# Nanobody variants against a cellobiose-specific PTS IIA component

The nanobody covers a helical surface of the PTS system cellobiose-specific IIA component from Erysipelotrichaceae, where leucine, valine, alanine and methionine side chains lie among polar and charged ones.

Target sequence: MNEVDLTQKIEQRLLMIVAHAGDANAKVFDAIDEYESGDTERAYAILDEAQKELLIAHRSQYELMNEEAQGEEIVPSILMIHAMDICMNAANSIQYTKRLIALLETKK

Starting nanobody: EVQLVESGGGLVQPGRSLTLSCAASGFLFSSYFNGWYRQAPGKQRELVAAILDRYIYYADSVKGRFTISRDNAKNSIYLQMNSLRPEDTALYYCAALDLDTIYSYWGQGTQVTVSS

Backbone model:
Amino acid sequence: MNEVDLTQKIEQRLLMIVAHAGDANAKVFDAIDEYESGDTERAYAILDEAQKELLIAHRSQYELMNEEAQGEEIVPSILMIHAMDICMNAANSIQYTKRLIALLETKK
Amino acid sequence: EVQLVESGGGLVQPGRSLTLSCAASGFLFSSYFNGWYRQAPGKQRELVAAILDRYIYYADSVKGRFTISRDNAKNSIYLQMNSLRPEDTALYYCAALDLDTIYSYWGQGTQVTVSS
């Protein structure tokens, strides 16, 4: 695979990571809205959808790590840093929101 | 106040073309991640195309048929959809993601229906 093809594949993966992780985080806010309106079952369903969306981003991260382990030189970029930060933030957001909803449910 | 307003949807026959537009107010598209997403009935919302700075992405299912573009003077993004197929039928959303706060703004969507 030539350098141009590798660079284009990395850029596509990074944009995909940003998009899917961003959408996962947006779903967390949607889940909070549903919980606030009283629909706890729907809130958990949306959080599950958010987790599935994030898994798509994680698969792309794993593929980049596997290519690096096989000797491909992957140089950090600003886009790569953003993609990883957004992915981590979405993961934490999902986990904390699930815990918060569970806590609030025990106080009913 | 931040708003995104999509337009350009409609009912079309397979093989025809549509152009979707999304106008933003309250922020500049050029400073954000910009994306077009779609959601068909009973399916999860999926990314169709995206632009961030100089980087452009297309889903495999639309590559070569759809083109995303941005007009900074009009603070708008567009999705040119050519060679439309029935499986392109969905509610299409534009979205902007603030990479600093990781907050997303979404429009209400515009319906595209491709029917023979």

Residues are numbered sequentially along each chain, not by an antibody scheme. Every structure and binding outcome here is computed, and nothing has been measured.

## Round 1: L99Y

Binder Leu99, in CDR3, rests against target His82 and Ile86. The L99Y variant should bind far less tightly than the starting design. The model finds no reliable placement for it, possibly because tyrosine is too bulky here.

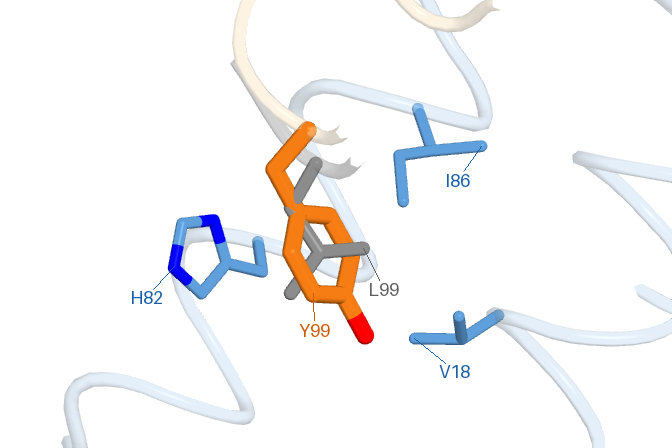
L99Y, with the old side chain gray, the new one orange, and target Val18, His82 and Ile86 blue. Dashes in these pictures mark polar contacts in a single prediction; the text counts only contacts that most of the models share.

## Round 2: Y55I

Binder Tyr55, in CDR2, lies against target Glu11, Leu15 and Leu79. With Y55I, predicted binding is far stronger than for the starting design, making this the best design so far. Ile55 keeps Glu11 and Leu15 but leaves Leu79. Binder Leu47 now reaches target His20, and binder Leu99 gains a backbone hydrogen bond to target His82, though binder Tyr103 loses target Phe29. A compact side chain may let the whole nanobody settle better.

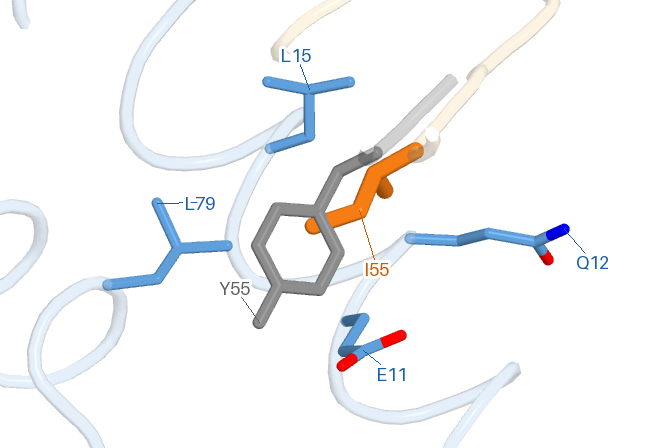
Y55I beside target Glu11, Gln12, Leu15 and Leu79.

## Round 3: I102P and S104K

In CDR3, Ile102 contacts target Ile86 and Asn89, while Ser104 grazes target Ala26. In the model, I102P with S104K seems highly unfavorable to binding, and the pair is dropped. No dependable complex emerges. Proline may distort the loop, or lysine may crowd the helix.

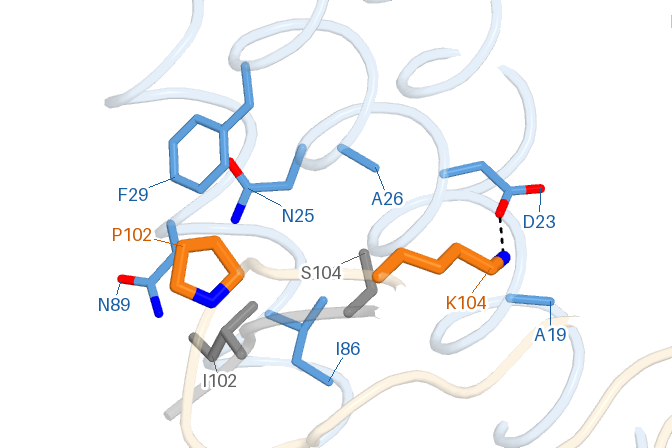
I102P and S104K near target Asn25, Ala26, Ile86 and Asn89.

## Round 4: I51L and I102Y

Binder Ile51 only brushes target Leu15, and binder Ile102 sits on target Ile86 and Asn89. The binder with I51L and I102Y should bind more avidly than the best design so far, so both are carried forward. Leu51 remains peripheral. Tyr102 keeps the old contacts, adds target Asp85 and hydrogen-bonds to target His82. Binder Leu97 and Tyr103 pick up target Ile86 and Phe29, respectively. A polar ring plausibly suits this partly polar patch, although neither mutation is tested alone.

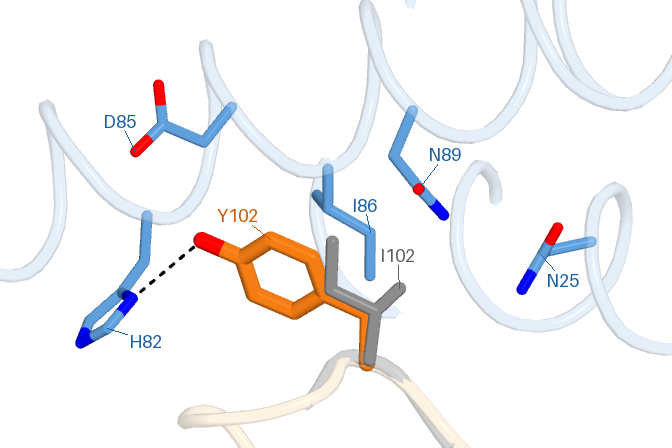
I102Y among target Asn25, His82, Asp85, Ile86 and Asn89.

## Round 5: F33V and Y102H

Phe33, in CDR1, covers target Leu15, Val18 and Ala19, while binder Tyr102 holds the contacts just described. The variant with F33V and Y102H should bind more tightly, and becomes the best design so far. Val33 hardly reaches Leu15 and Val18, but binder Leu97 now settles on target Val18 and Gly22, perhaps using room the phenyl ring vacates. His102 trades the hydrogen bond to target His82 for one to Asn89 and a backbone bond to Asn25. Either mutation could account for the gain.

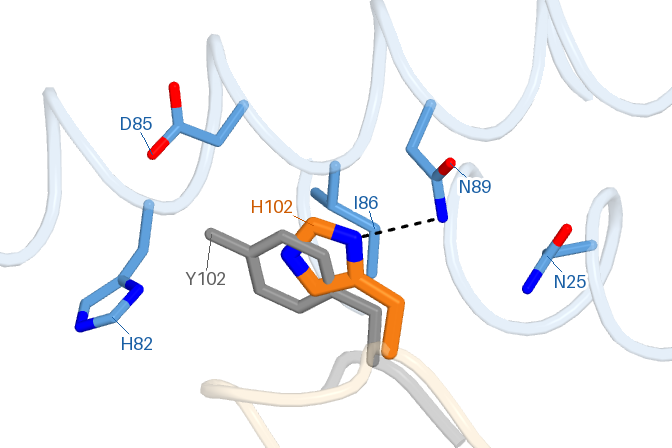
Y102H among target Asn25, His82, Asp85, Ile86 and Asn89.

## Round 6: Y57G and D100E

Binder Tyr57 lies across target Leu15 and Met16, and binder Asp100 skims target His82. With Y57G and D100E, predicted binding is about as strong as for the best design so far, which stays in place. Gly57 retains only faint contact, and Glu100 has no lasting partner. Apparently neither original side chain contributes much.

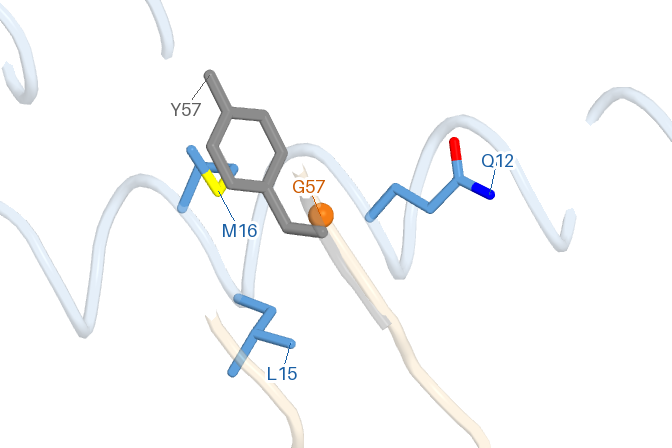
Y57G beside target Gln12, Leu15 and Met16.

## Round 7: H102Y and Y103L

Binder His102 engages target Asn25, Asp85, Ile86 and Asn89, and binder Tyr103 leans on target Phe29. Together, H102Y and Y103L seem inconsequential for modelled binding and are not kept. Tyr102 hydrogen-bonds to target His82 instead of Asn89, and Leu103 still meets Phe29. Either polar ring appears to serve at position 102.

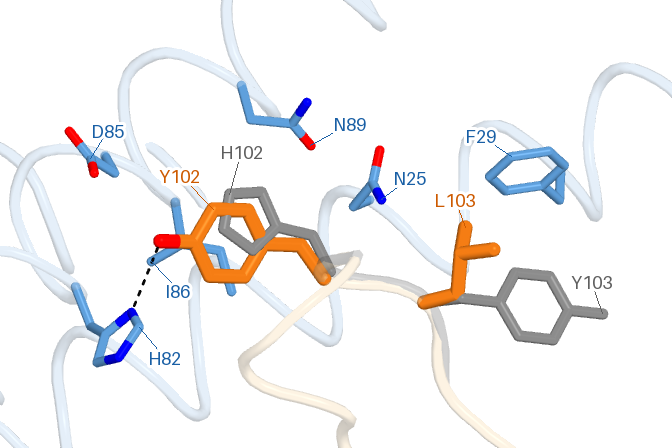
H102Y and Y103L with target Asn25, Phe29, His82 and Asn89.

## Round 8: D100S and S104V

Binder Asp100 lightly touches target His82, as binder Ser104 does target Gly22 and Ala26. The binder with D100S and S104V should bind about as avidly as the best design so far, which is retained. Ser100 makes no stable contact. Val104 sits more closely on Gly22 and Ala26, but that small nonpolar contact seems to add little.

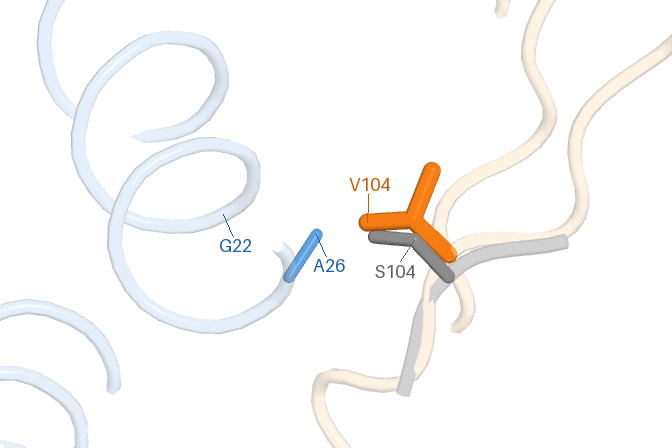
S104V beside target Gly22 and Ala26.

## Round 9: A50F and Y57V

In CDR2, Ala50 contacts target Leu15, and Tyr57 covers target Leu15 and Met16. The variant with A50F and Y57V should bind less tightly than the best design so far and is set aside. Phe50 adds target Ala19 and Val57 adds target Gln12, but binder Leu97 loses target Val18 and Gly22, and binder Trp106 loses target Asp23. The new ring may prop the surfaces apart.

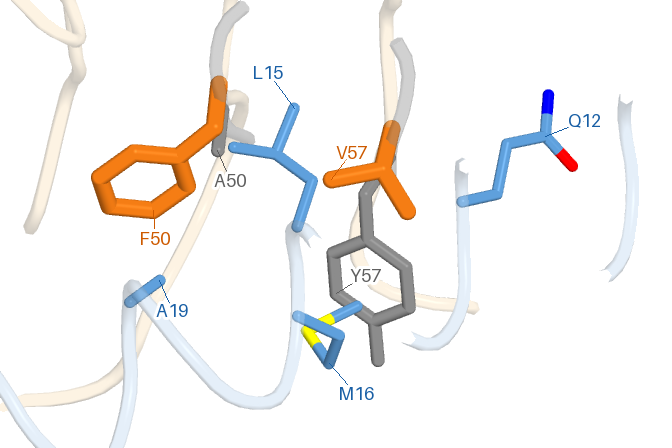
A50F and Y57V with target Gln12, Leu15, Met16 and Ala19.

## Round 10: V33D and L97F

Binder Val33 grazes target Leu15 and Val18, while binder Leu97 nestles against target Val18, Gly22 and Ile86. With V33D and L97F, predicted binding is far weaker, and neither is kept. The variant cannot be placed with confidence. A carboxylate beside nonpolar residues could be costly, as could a rigid ring wedged against the helix.

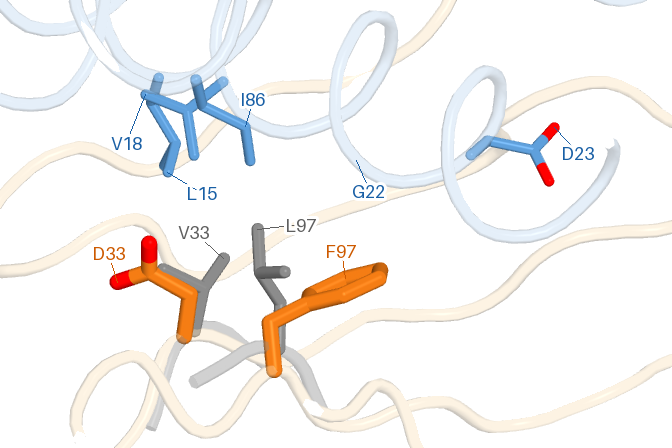
V33D and L97F, overlaid on the earlier design's pose, near target Leu15, Val18, Gly22 and Ile86.

## Round 11: Y57G

Y57G alone removes the binder ring that covers target Leu15 and Met16. Placed in the best design so far, it seems inconsequential for predicted binding and is not adopted. Glycine scarcely reaches either residue, which suggests that the ring's packing is dispensable.

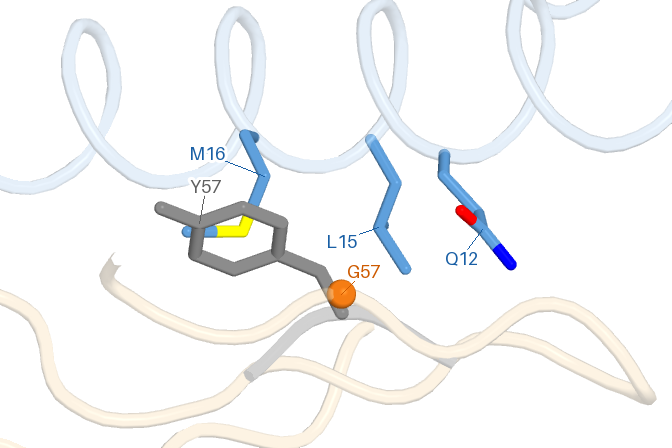
Y57G with target Gln12, Leu15 and Met16.

## Round 12: I55L and Y57L

Binder Ile55 touches target Glu11 and Leu15, and binder Tyr57 touches target Leu15 and Met16. The binder with I55L and Y57L should bind less avidly, so the pair is dropped. Leu57 preserves its contacts, but Leu55 loses Leu15, and binder Leu52 shifts from Leu15 to target Leu79. Isoleucine's branch near the backbone may matter at position 55, though the pair does not isolate it.

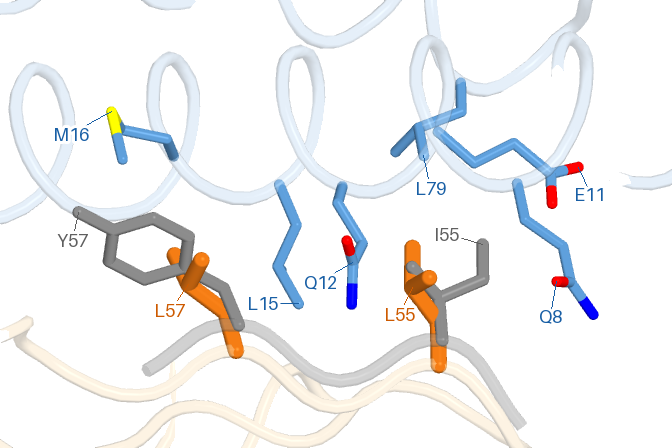
I55L and Y57L near target Glu11, Leu15, Met16 and Leu79.

## Round 13: Y57I and S104V

Binder Tyr57 rests on target Leu15 and Met16, and binder Ser104 brushes target Gly22 and Ala26. The variant with Y57I and S104V should bind about as well as the best design so far, and does not replace it. Ile57 adds target Gln12, and Val104 presses on Ala26. Extra packing at these positions seems to bring little.

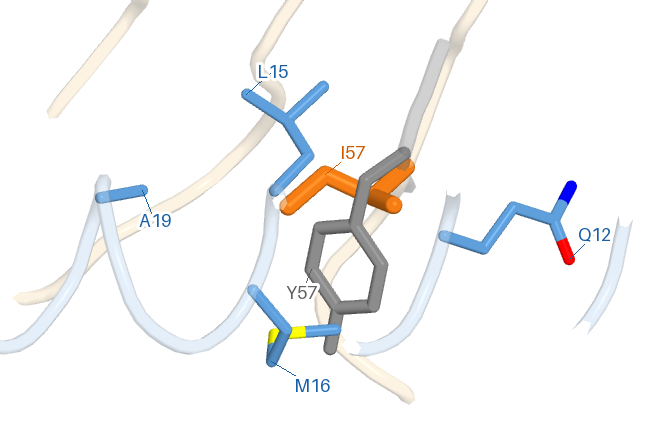
Y57I beside target Gln12, Leu15, Met16 and Ala19.

## Round 14: Y57R

Y57R puts a positive charge where binder Tyr57 meets target Leu15 and Met16. Computed binding is weaker than for the best design so far, and tyrosine stays. Arg57 contacts target Gln12 and Met16 but leaves Leu15. Since glycine is tolerated, the likelier cost is a charge beside a nonpolar patch, rather than lost packing.

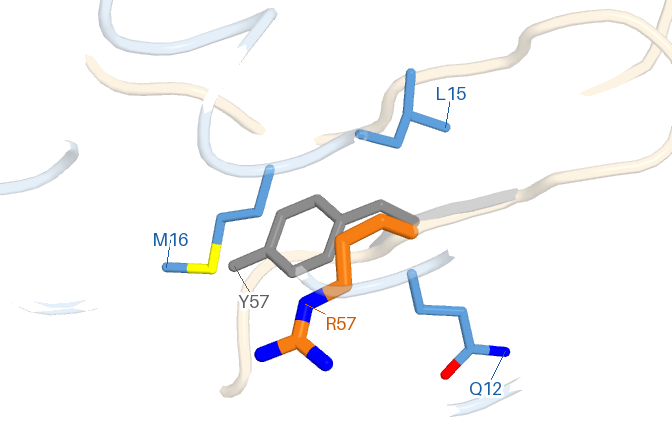
Y57R beside target Gln12, Leu15 and Met16.

## Round 15: D100G and Y103L

Binder Asp100 skims target His82, and binder Tyr103 lies on target Phe29. D100G with Y103L seems to make little difference to predicted binding, and neither is carried forward. Gly100 has no persistent contact, while Leu103 keeps Phe29, so an aromatic ring is probably unnecessary there.

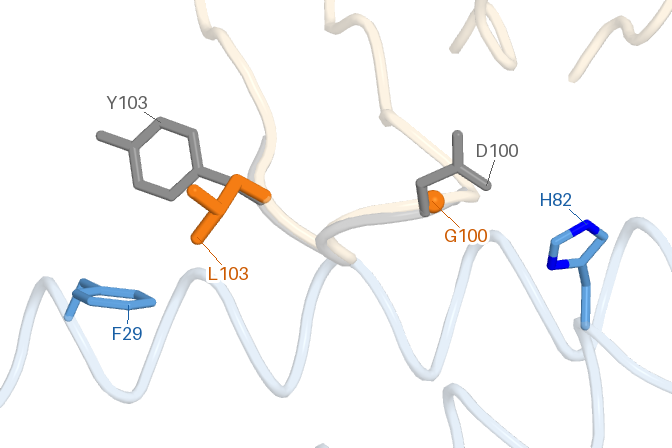
D100G and Y103L with target Phe29 and His82.

## Round 16: I56T and L97S

Binder Ile56 only grazes target Gln12 and Leu15, whereas binder Leu97 sits against target Val18, Gly22 and Ile86. The binder with I56T and L97S should bind less avidly than the best design so far and is set aside. Thr56 remains marginal, and Ser97 has no steady hold on the target. Losing leucine's nonpolar bridge between helices is a plausible cause, though it is not tested separately.

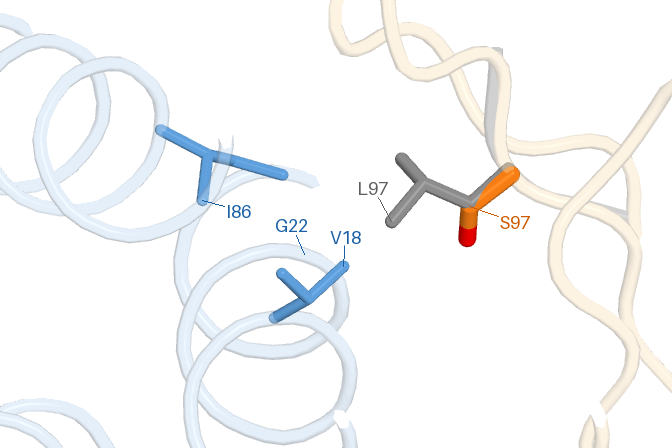
L97S facing target Val18, Gly22 and Ile86.

## Round 17: L52P and Y103F

Binder Leu52 contacts target Leu15, and binder Tyr103 contacts target Phe29. The variant with L52P and Y103F should bind far less tightly and is not kept. Pro52 still meets Leu15, but binder Ile55 loses it, and Phe103 makes no stable contact. Proline may reshape CDR2, and the missing Phe29 contact may also contribute.

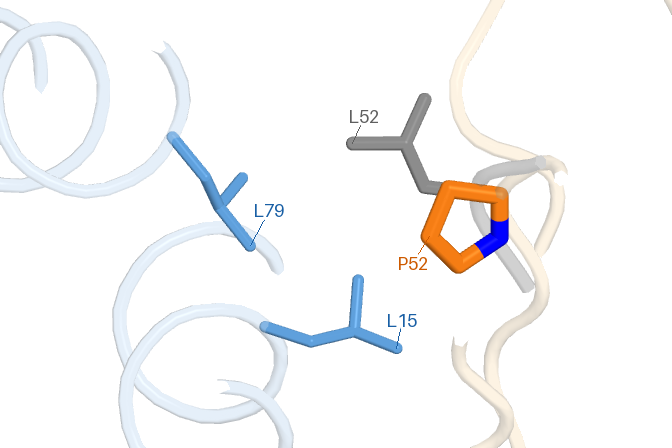
L52P beside target Leu15 and Leu79.

## The design with F33V, I51L, Y55I and I102H

The best design overall comes from round 5. It is predicted to bind far better than the start, with a confidently modelled interface.

Its sequence: EVQLVESGGGLVQPGRSLTLSCAASGFLFSSYVNGWYRQAPGKQRELVAALLDRIIYYADSVKGRFTISRDNAKNSIYLQMNSLRPEDTALYYCAALDLDTHYSYWGQGTQVTVSS

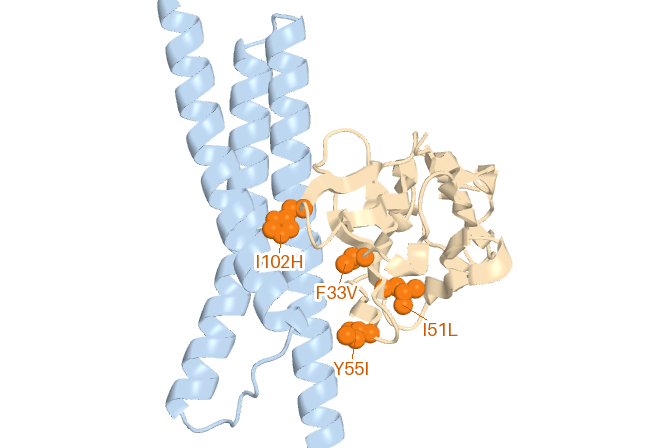
The whole complex, with the target pale blue, the binder pale orange, and side chains that differ from the start as orange spheres.

## What this target wants from a binder

The predictions favor nonpolar side chains of modest size around target Leu15, supplied by binder Ala50, Leu52 and especially Ile55. In CDR3, they favor Leu97 across target Val18, Gly22 and Ile86, Leu99 against target His82, and a hydrogen-bonding ring, histidine or tyrosine, at position 102.

The framework also contributes, though these residues are never varied. Binder Tyr37 hydrogen-bonds to the backbone of target Ala19, Arg45 forms a salt bridge with target Asp23, and Leu47 and Trp106 lie along the same helix.

Binder positions 57, 100, 103 and 104 accept several substitutions without predicted benefit. The predictions argue against tyrosine at 99 and arginine at 57. On the less certain evidence of paired mutations, they also disfavor proline at 52 or 102, phenylalanine at 50 or 97, aspartate at 33, leucine at 55, serine at 97 and lysine at 104.